Interviewer: What is the target, and where is the site?

Designer: It is Csm2, a CRISPR system Cms protein from Rhodothermus. Our nanobody faces a helical surface mixing nonpolar and charged side chains. Every binding effect here is inferred from computed structures, with none tested experimentally.

Interviewer: The target sequence is: MNIPGDLAKLKPEEIDSLANEMGRKYAQNVKTAQVRNVFAHINRMRTRMRRGQGIGPEMRRDLVMLKPRLAYAGGRQKEVRPMSDDLRQAVDAVLNSQNFEQALRNFFDLVEAIVAYHKYHGGTDN

The starting nanobody is: QVQLVESGGGLVQVGGSLRLSCVVSGSISSFYVLGWYRQAPGKRREMVADIMFFGSTKYAGSVKGRFTISRDNAKKTSYLQMNNVKPEDTGVYYCRLIGFDTYWGQGTQVTVSS

The two are predicted to dock like this:
């Protein structure tokens, strides 16, 4: 599984494929409730973006602060750590992108798809 | 607000065919899984089929080879083609959407009669 250095370079089909691989990987050890707990803050960021007039300067700051939130989640539960590490890598791929807005949109699409595909691959309903 | 509306349910003879539709309305995720679940009286709601955004599918063993799930993303619609139906296929069929959040339809009754 290979998260590119610039998330804006992912085409829709590649987002789908990557999310499918990540969802399958996580379904083995990460429960649905754990996935949703990790993604709760990301979902709030996504909602703000969709309701706002594009992407404000505060979104970059919020994205940077997402990294310690992800590290904390992985530190609390070992089975979550591979997912939190992958997501932190994806955050860096947004922050380092030549097209921040597209990379951020792809990040949110990726996160949404991972939630769906985790359940699709039979993530335990615990 | 996301809403899922099922249609196409009804009475069907054993061995017959029926096609269910689920139309999604409202603002939804860019990528989402669509699926069909069913529930017979006194039993738990069970998975029938799921379809990923670009068409990969998963089926319950009891319907594999008889039911086909498909989707039309432009119309935001999922279809369940039910062929060679059996009495055990009787139940309320629910459309399910999984994006970031999970949504369910209200259900459509399918009754298989001999």

How do we refer to positions?

Designer: Numbering is sequential along each chain, without an antibody scheme. Mutated residues belong to the binder, and those they touch to the target. Each trial is compared with the parent, the best design so far.

Interviewer: The first trial pairs F54L in CDR2 with F100L in CDR3. What do those rings touch?

Designer: Phe54 covers Pro12, Glu13 and Asp16; Phe100 meets Phe39, Asn43, Val111, Glu112 and Val115. Predicted affinity is lower. The leucines lose Pro12, Phe39, Val111 and a backbone hydrogen bond to Arg36, perhaps being too small.

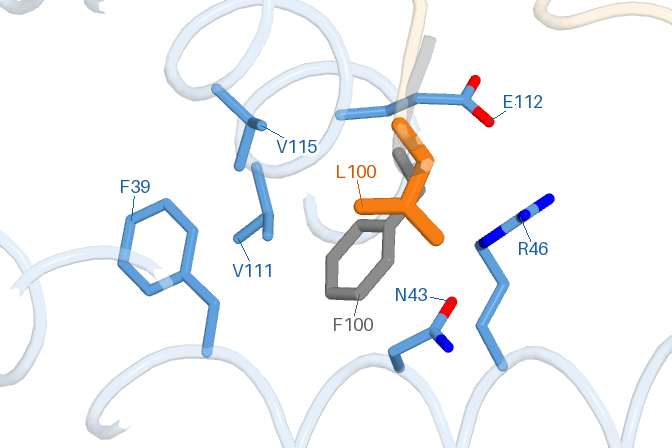
F100L near target Phe39, Asn43 and Val115, with the old side chain gray, the new orange and target residues blue. Here and below, any dashes link polar atoms that lie close in one sampled model; the description keeps to bonds found in a majority of the models.

Interviewer: And F100W, at that same Phe39 patch?

Designer: It is expected to enhance affinity and joins the parent. Tryptophan keeps Phe39, Asn43, Val115 and the Arg36 bond. Its broader ring may fit better, despite losing Val111 and Glu112.

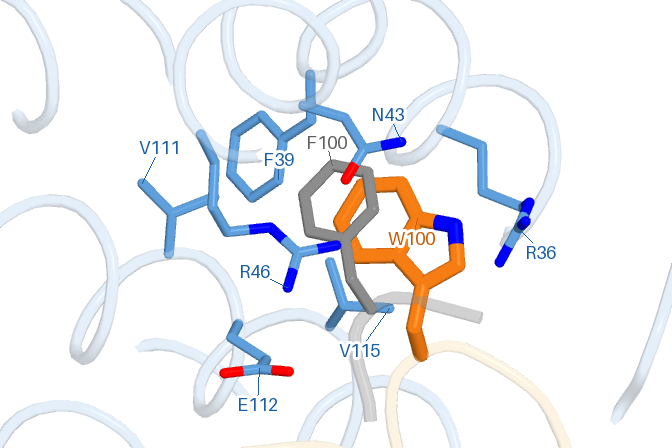
F100W beside target Arg36, Phe39, Asn43 and Val115.

Interviewer: What about M52L in CDR2?

Designer: Met52 lies against Asn20, Tyr117 and Tyr120. Predicted affinity is higher, so leucine stays. It touches only the tyrosines, where a compact, less flexible side chain plausibly settles more easily.

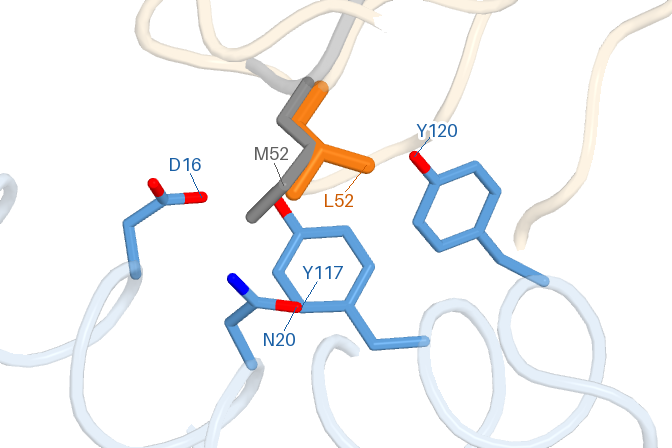
M52L with target Asn20, Tyr117 and Tyr120.

Interviewer: F31E, in CDR1?

Designer: Phe31 nestles among Pro12, Ile15, Asp16, Asp109 and Ala113. Predicted affinity is far lower. Glutamate finds no stable partner, the pose shifts, and binder Ser30 loses its hydrogen bonds. Negative charge probably suits neither the nonpolar residues nor the aspartates.

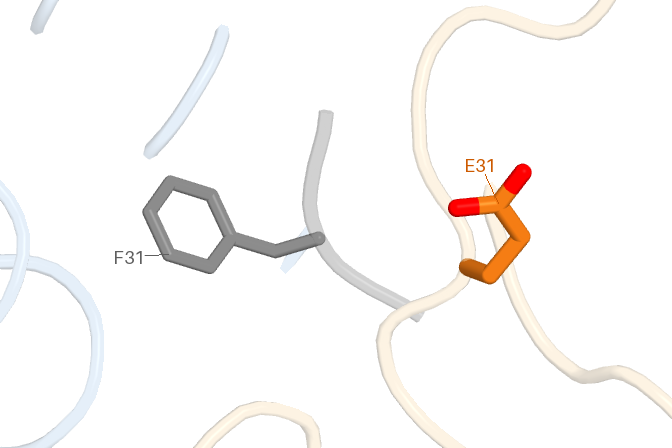
F31E, with the old binder overlaid on the new pose and no target residue close enough to draw.

Interviewer: F54Y together with W100F?

Designer: Phe54 rests on Pro12, Glu13 and Asp16, while Trp100 spans Arg36, Phe39, Ala40, Asn43 and Val115. The pair is expected to reduce affinity. Tyr54 keeps the same partners, but Phe100 retains only Val115 and the Arg36 bond. That suggests position 100, though neither mutation is isolated here.

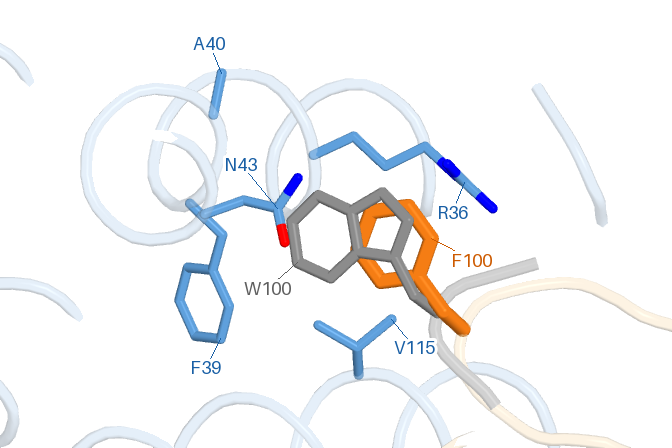
W100F among target Arg36, Phe39, Asn43 and Val115.

Interviewer: How about F31I with T102L?

Designer: Phe31 fills the hollow by Pro12 and Ile15, and Thr102 in CDR3 hydrogen-bonds to Lys119. Predicted affinity is about the same, so the parent stands. Ile31 meets Asp16, Ala113 and Tyr117; Leu102 has no lasting contact. New contacts from binder Trp100 to Glu112 and Lys119 may compensate.

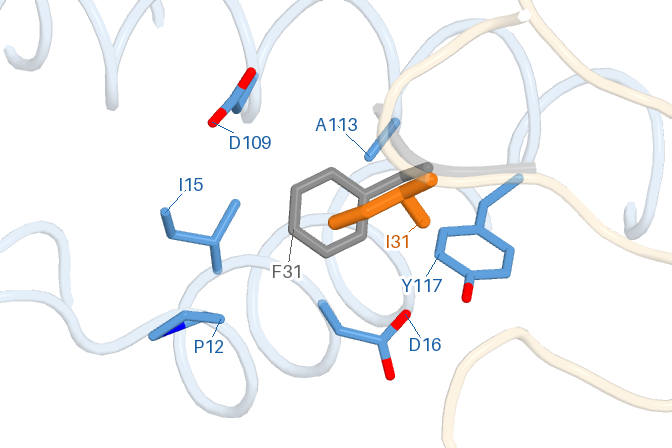
F31I near target Pro12, Ile15, Asp16 and Ala113.

Interviewer: S30N with G99L?

Designer: Ser30 in CDR1 hydrogen-bonds to Asp109 and, through its backbone, Glu112. Gly99 in CDR3 grazes Val115 and Ala116. Together the mutations are expected to reduce affinity. Asn30 loses both bonds, and Leu99 brings nonpolar bulk against charged Glu112; either could be responsible.

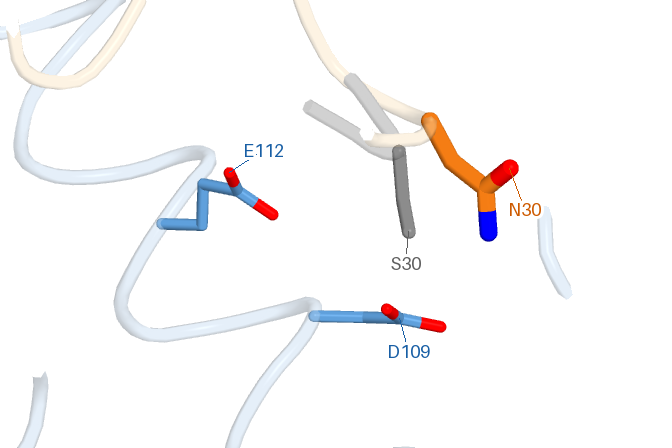
S30N beside target Asp109 and Glu112.

Interviewer: L52G plus F54K?

Designer: Leu52 touches Tyr117 and Tyr120, and Phe54 covers the Pro12 patch. Predicted affinity is lower. Lys54 hydrogen-bonds to Asp16 and Ser17, but Gly52 only brushes Tyr117, likely leaving a gap.

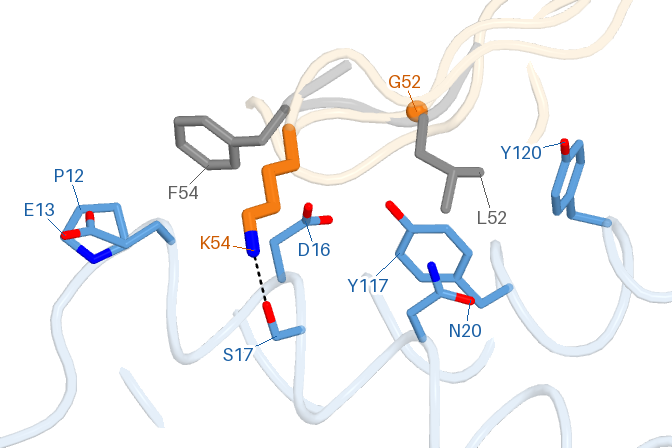
F54K and L52G with target Asp16, Ser17, Tyr117 and Tyr120.

Interviewer: And F54K alone, replacing the ring on Pro12, Glu13 and Asp16?

Designer: Predicted affinity is essentially unchanged, and the parent keeps phenylalanine. Lysine touches Asp16 and bonds to Ser17, perhaps offsetting lost contacts. This points to L52G as the previous trial's liability.

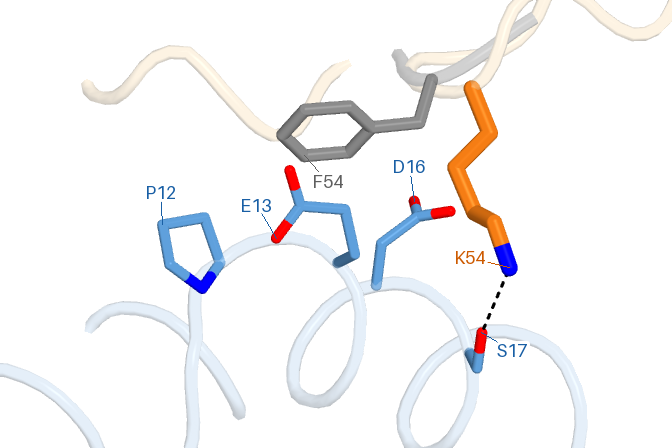
F54K near target Pro12, Glu13, Asp16 and Ser17.

Interviewer: What of S30R and V33I, both in CDR1?

Designer: Ser30 bonds to Asp109 and Glu112, and Val33 meets Tyr117 and Tyr120. The combination is expected to enhance affinity and becomes the parent. Arg30 forms a salt bridge with Asp109, while the larger Ile33 also reaches Ala116. Either charge pairing or fuller packing could help.

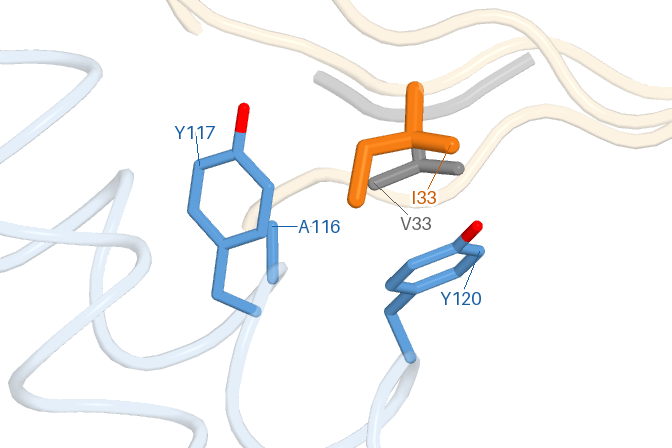
V33I against target Ala116, Tyr117 and Tyr120.

Interviewer: L52G with W100F?

Designer: Leu52 sits on the two tyrosines, and Trp100 on Phe39, Asn43, Glu112 and Val115. Predicted affinity is much lower. Gly52 scarcely reaches Tyr117; Phe100 keeps Val115 and trades the Arg36 backbone bond for one to Lys119. Stripping two patches together probably compounds the cost.

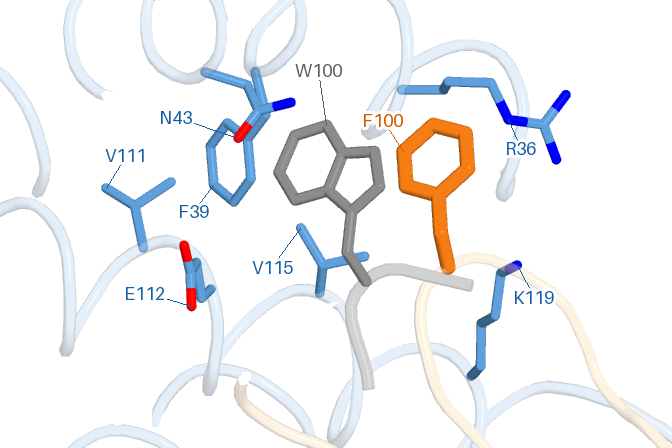
W100F with target Arg36, Phe39, Val115 and Lys119.

Interviewer: D101Y, in CDR3?

Designer: Asp101 forms a salt bridge with Arg36. Little change in affinity is expected, and aspartate stays. Tyr101 makes no consistent contact, so the bridge may contribute little, as is common for charges exposed to water.

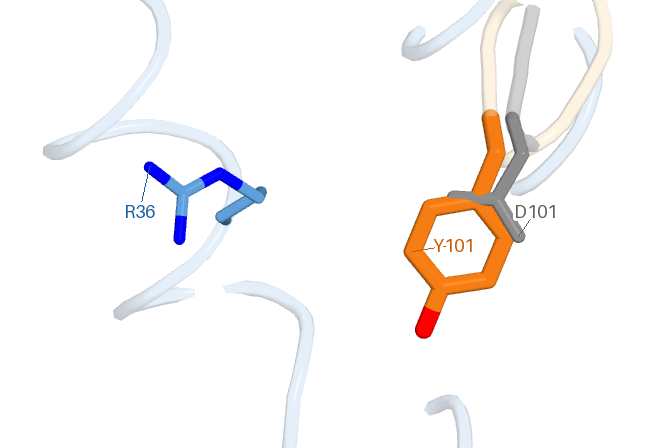
D101Y near target Arg36.

Interviewer: S56D in CDR2 with I98L in CDR3?

Designer: Ser56 has no regular partner; Ile98 touches Ala116, Lys119 and Tyr120. Predicted affinity is higher, and both carry forward. Asp56 remains unengaged, Leu98 keeps the same neighbors, and binder Trp100 regains packing against Arg36. These contacts don't settle the cause.

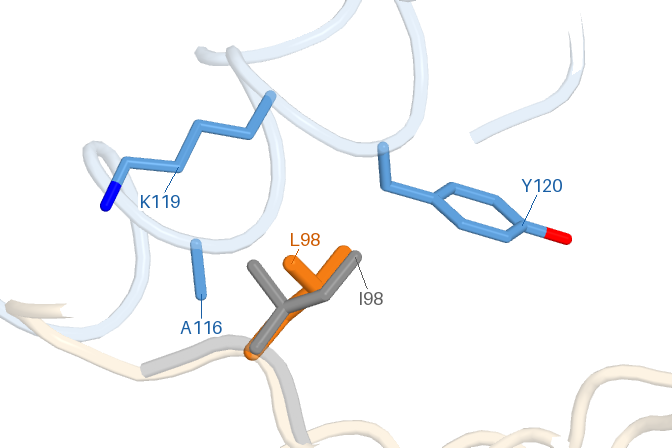
I98L beside target Ala116, Lys119 and Tyr120.

Interviewer: L52Y, where leucine meets Tyr117 and Tyr120?

Designer: This is expected to reduce affinity sharply. Tyr52 touches both tyrosines, while binder Arg30 loses packing against Asp109. The ring may be too bulky, though the contacts alone don't explain so large a drop.

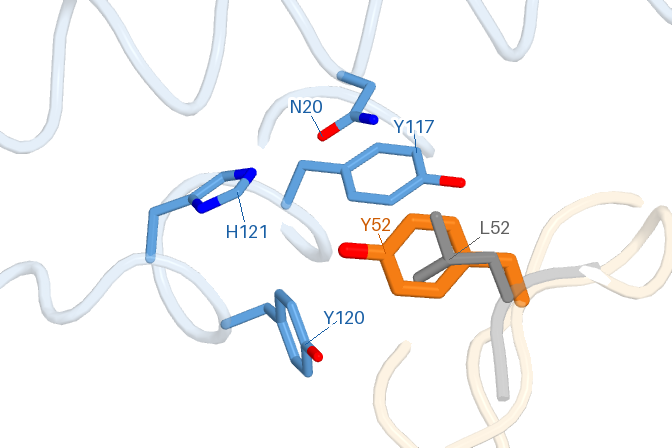
L52Y near target Asn20, Tyr117, Tyr120 and His121.

Interviewer: S29H in CDR1 with L98F?

Designer: Ser29 leans on Glu112, and Leu98 on Ala116, Lys119 and Tyr120. Predicted affinity comes out lower. His29 adds Ala116 while Phe98 loses it. The rings may fit poorly here, but their effects can't be separated.

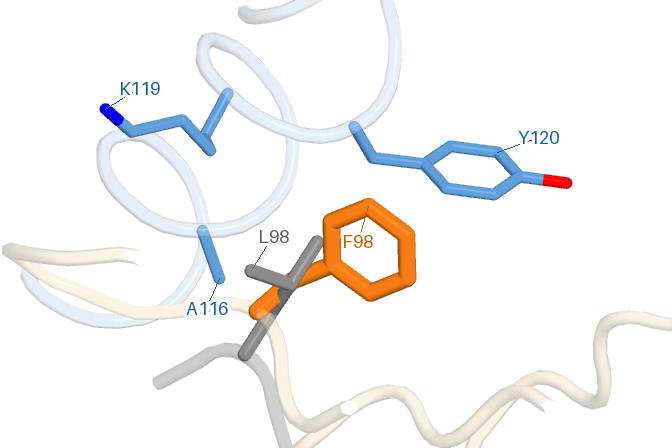
L98F with target Ala116, Lys119 and Tyr120.

Interviewer: F54H?

Designer: Phe54 still covers Pro12, Glu13 and Asp16. Histidine is expected to reduce affinity. It hydrogen-bonds to Asp16 but abandons Pro12 and Glu13. Lysine loses those too without a clear penalty, so its charge or Ser17 bond may offer compensation that histidine lacks.

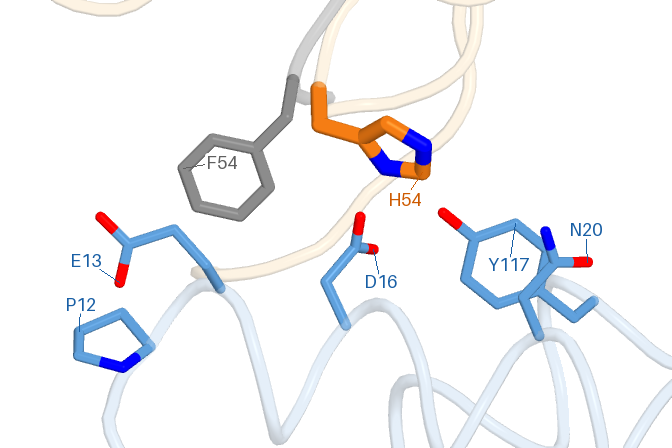
F54H near target Pro12, Glu13 and Asp16.

Interviewer: G99R?

Designer: Gly99 lightly brushes Glu112, Val115 and Ala116. Predicted affinity is lower. Arg99 forms salt bridges with Asp109 and Glu112, but binder Arg30 loses packing against Asp109. The arginines may compete, or the loop may need glycine's small size and flexibility.

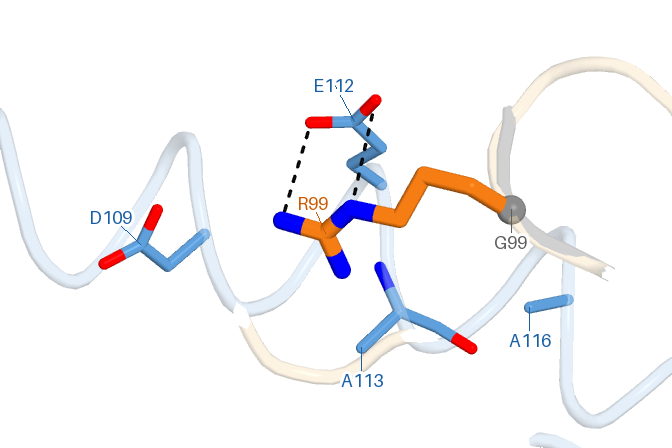
G99R beside target Asp109, Glu112, Ala113 and Ala116.

Interviewer: Which design is best overall?

Designer: The one carrying S30R, V33I, M52L, S56D, I98L and F100W. Its predicted affinity is far higher than the starting nanobody's, and its interface is modeled with confidence.

Its sequence is: QVQLVESGGGLVQVGGSLRLSCVVSGSISRFYILGWYRQAPGKRREMVADILFFGDTKYAGSVKGRFTISRDNAKKTSYLQMNNVKPEDTGVYYCRLLGWDTYWGQGTQVTVSS

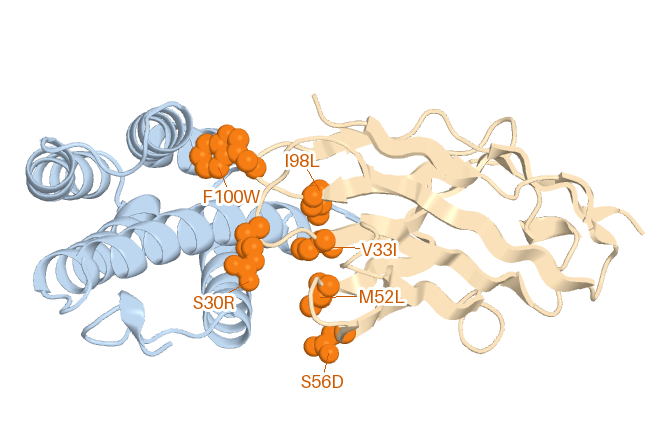
The final complex, with the target pale blue, the binder pale orange and side chains that differ from the start as orange spheres.

Interviewer: So what does this target want from a binder?

Designer: The predictions favor well-fitted nonpolar side chains. Binder Trp100 covers target Phe39, Asn43 and Val115, while binder Ile33, Leu52 and Leu98 share the surface from target Ala116 to Tyr120. Binder Phe31 and Phe54 flank target Pro12, although Ile31, in a paired mutation, and Lys54 appear tolerated. Binder Arg30 beside target Asp109 is favored in combination with Ile33.

On the binder, the predictions argue against glutamate at 31, glycine or tyrosine at 52, histidine at 54, bulk at 99 and anything smaller than tryptophan at 100. An extra salt bridge or hydrogen bond is not enough by itself to raise predicted affinity.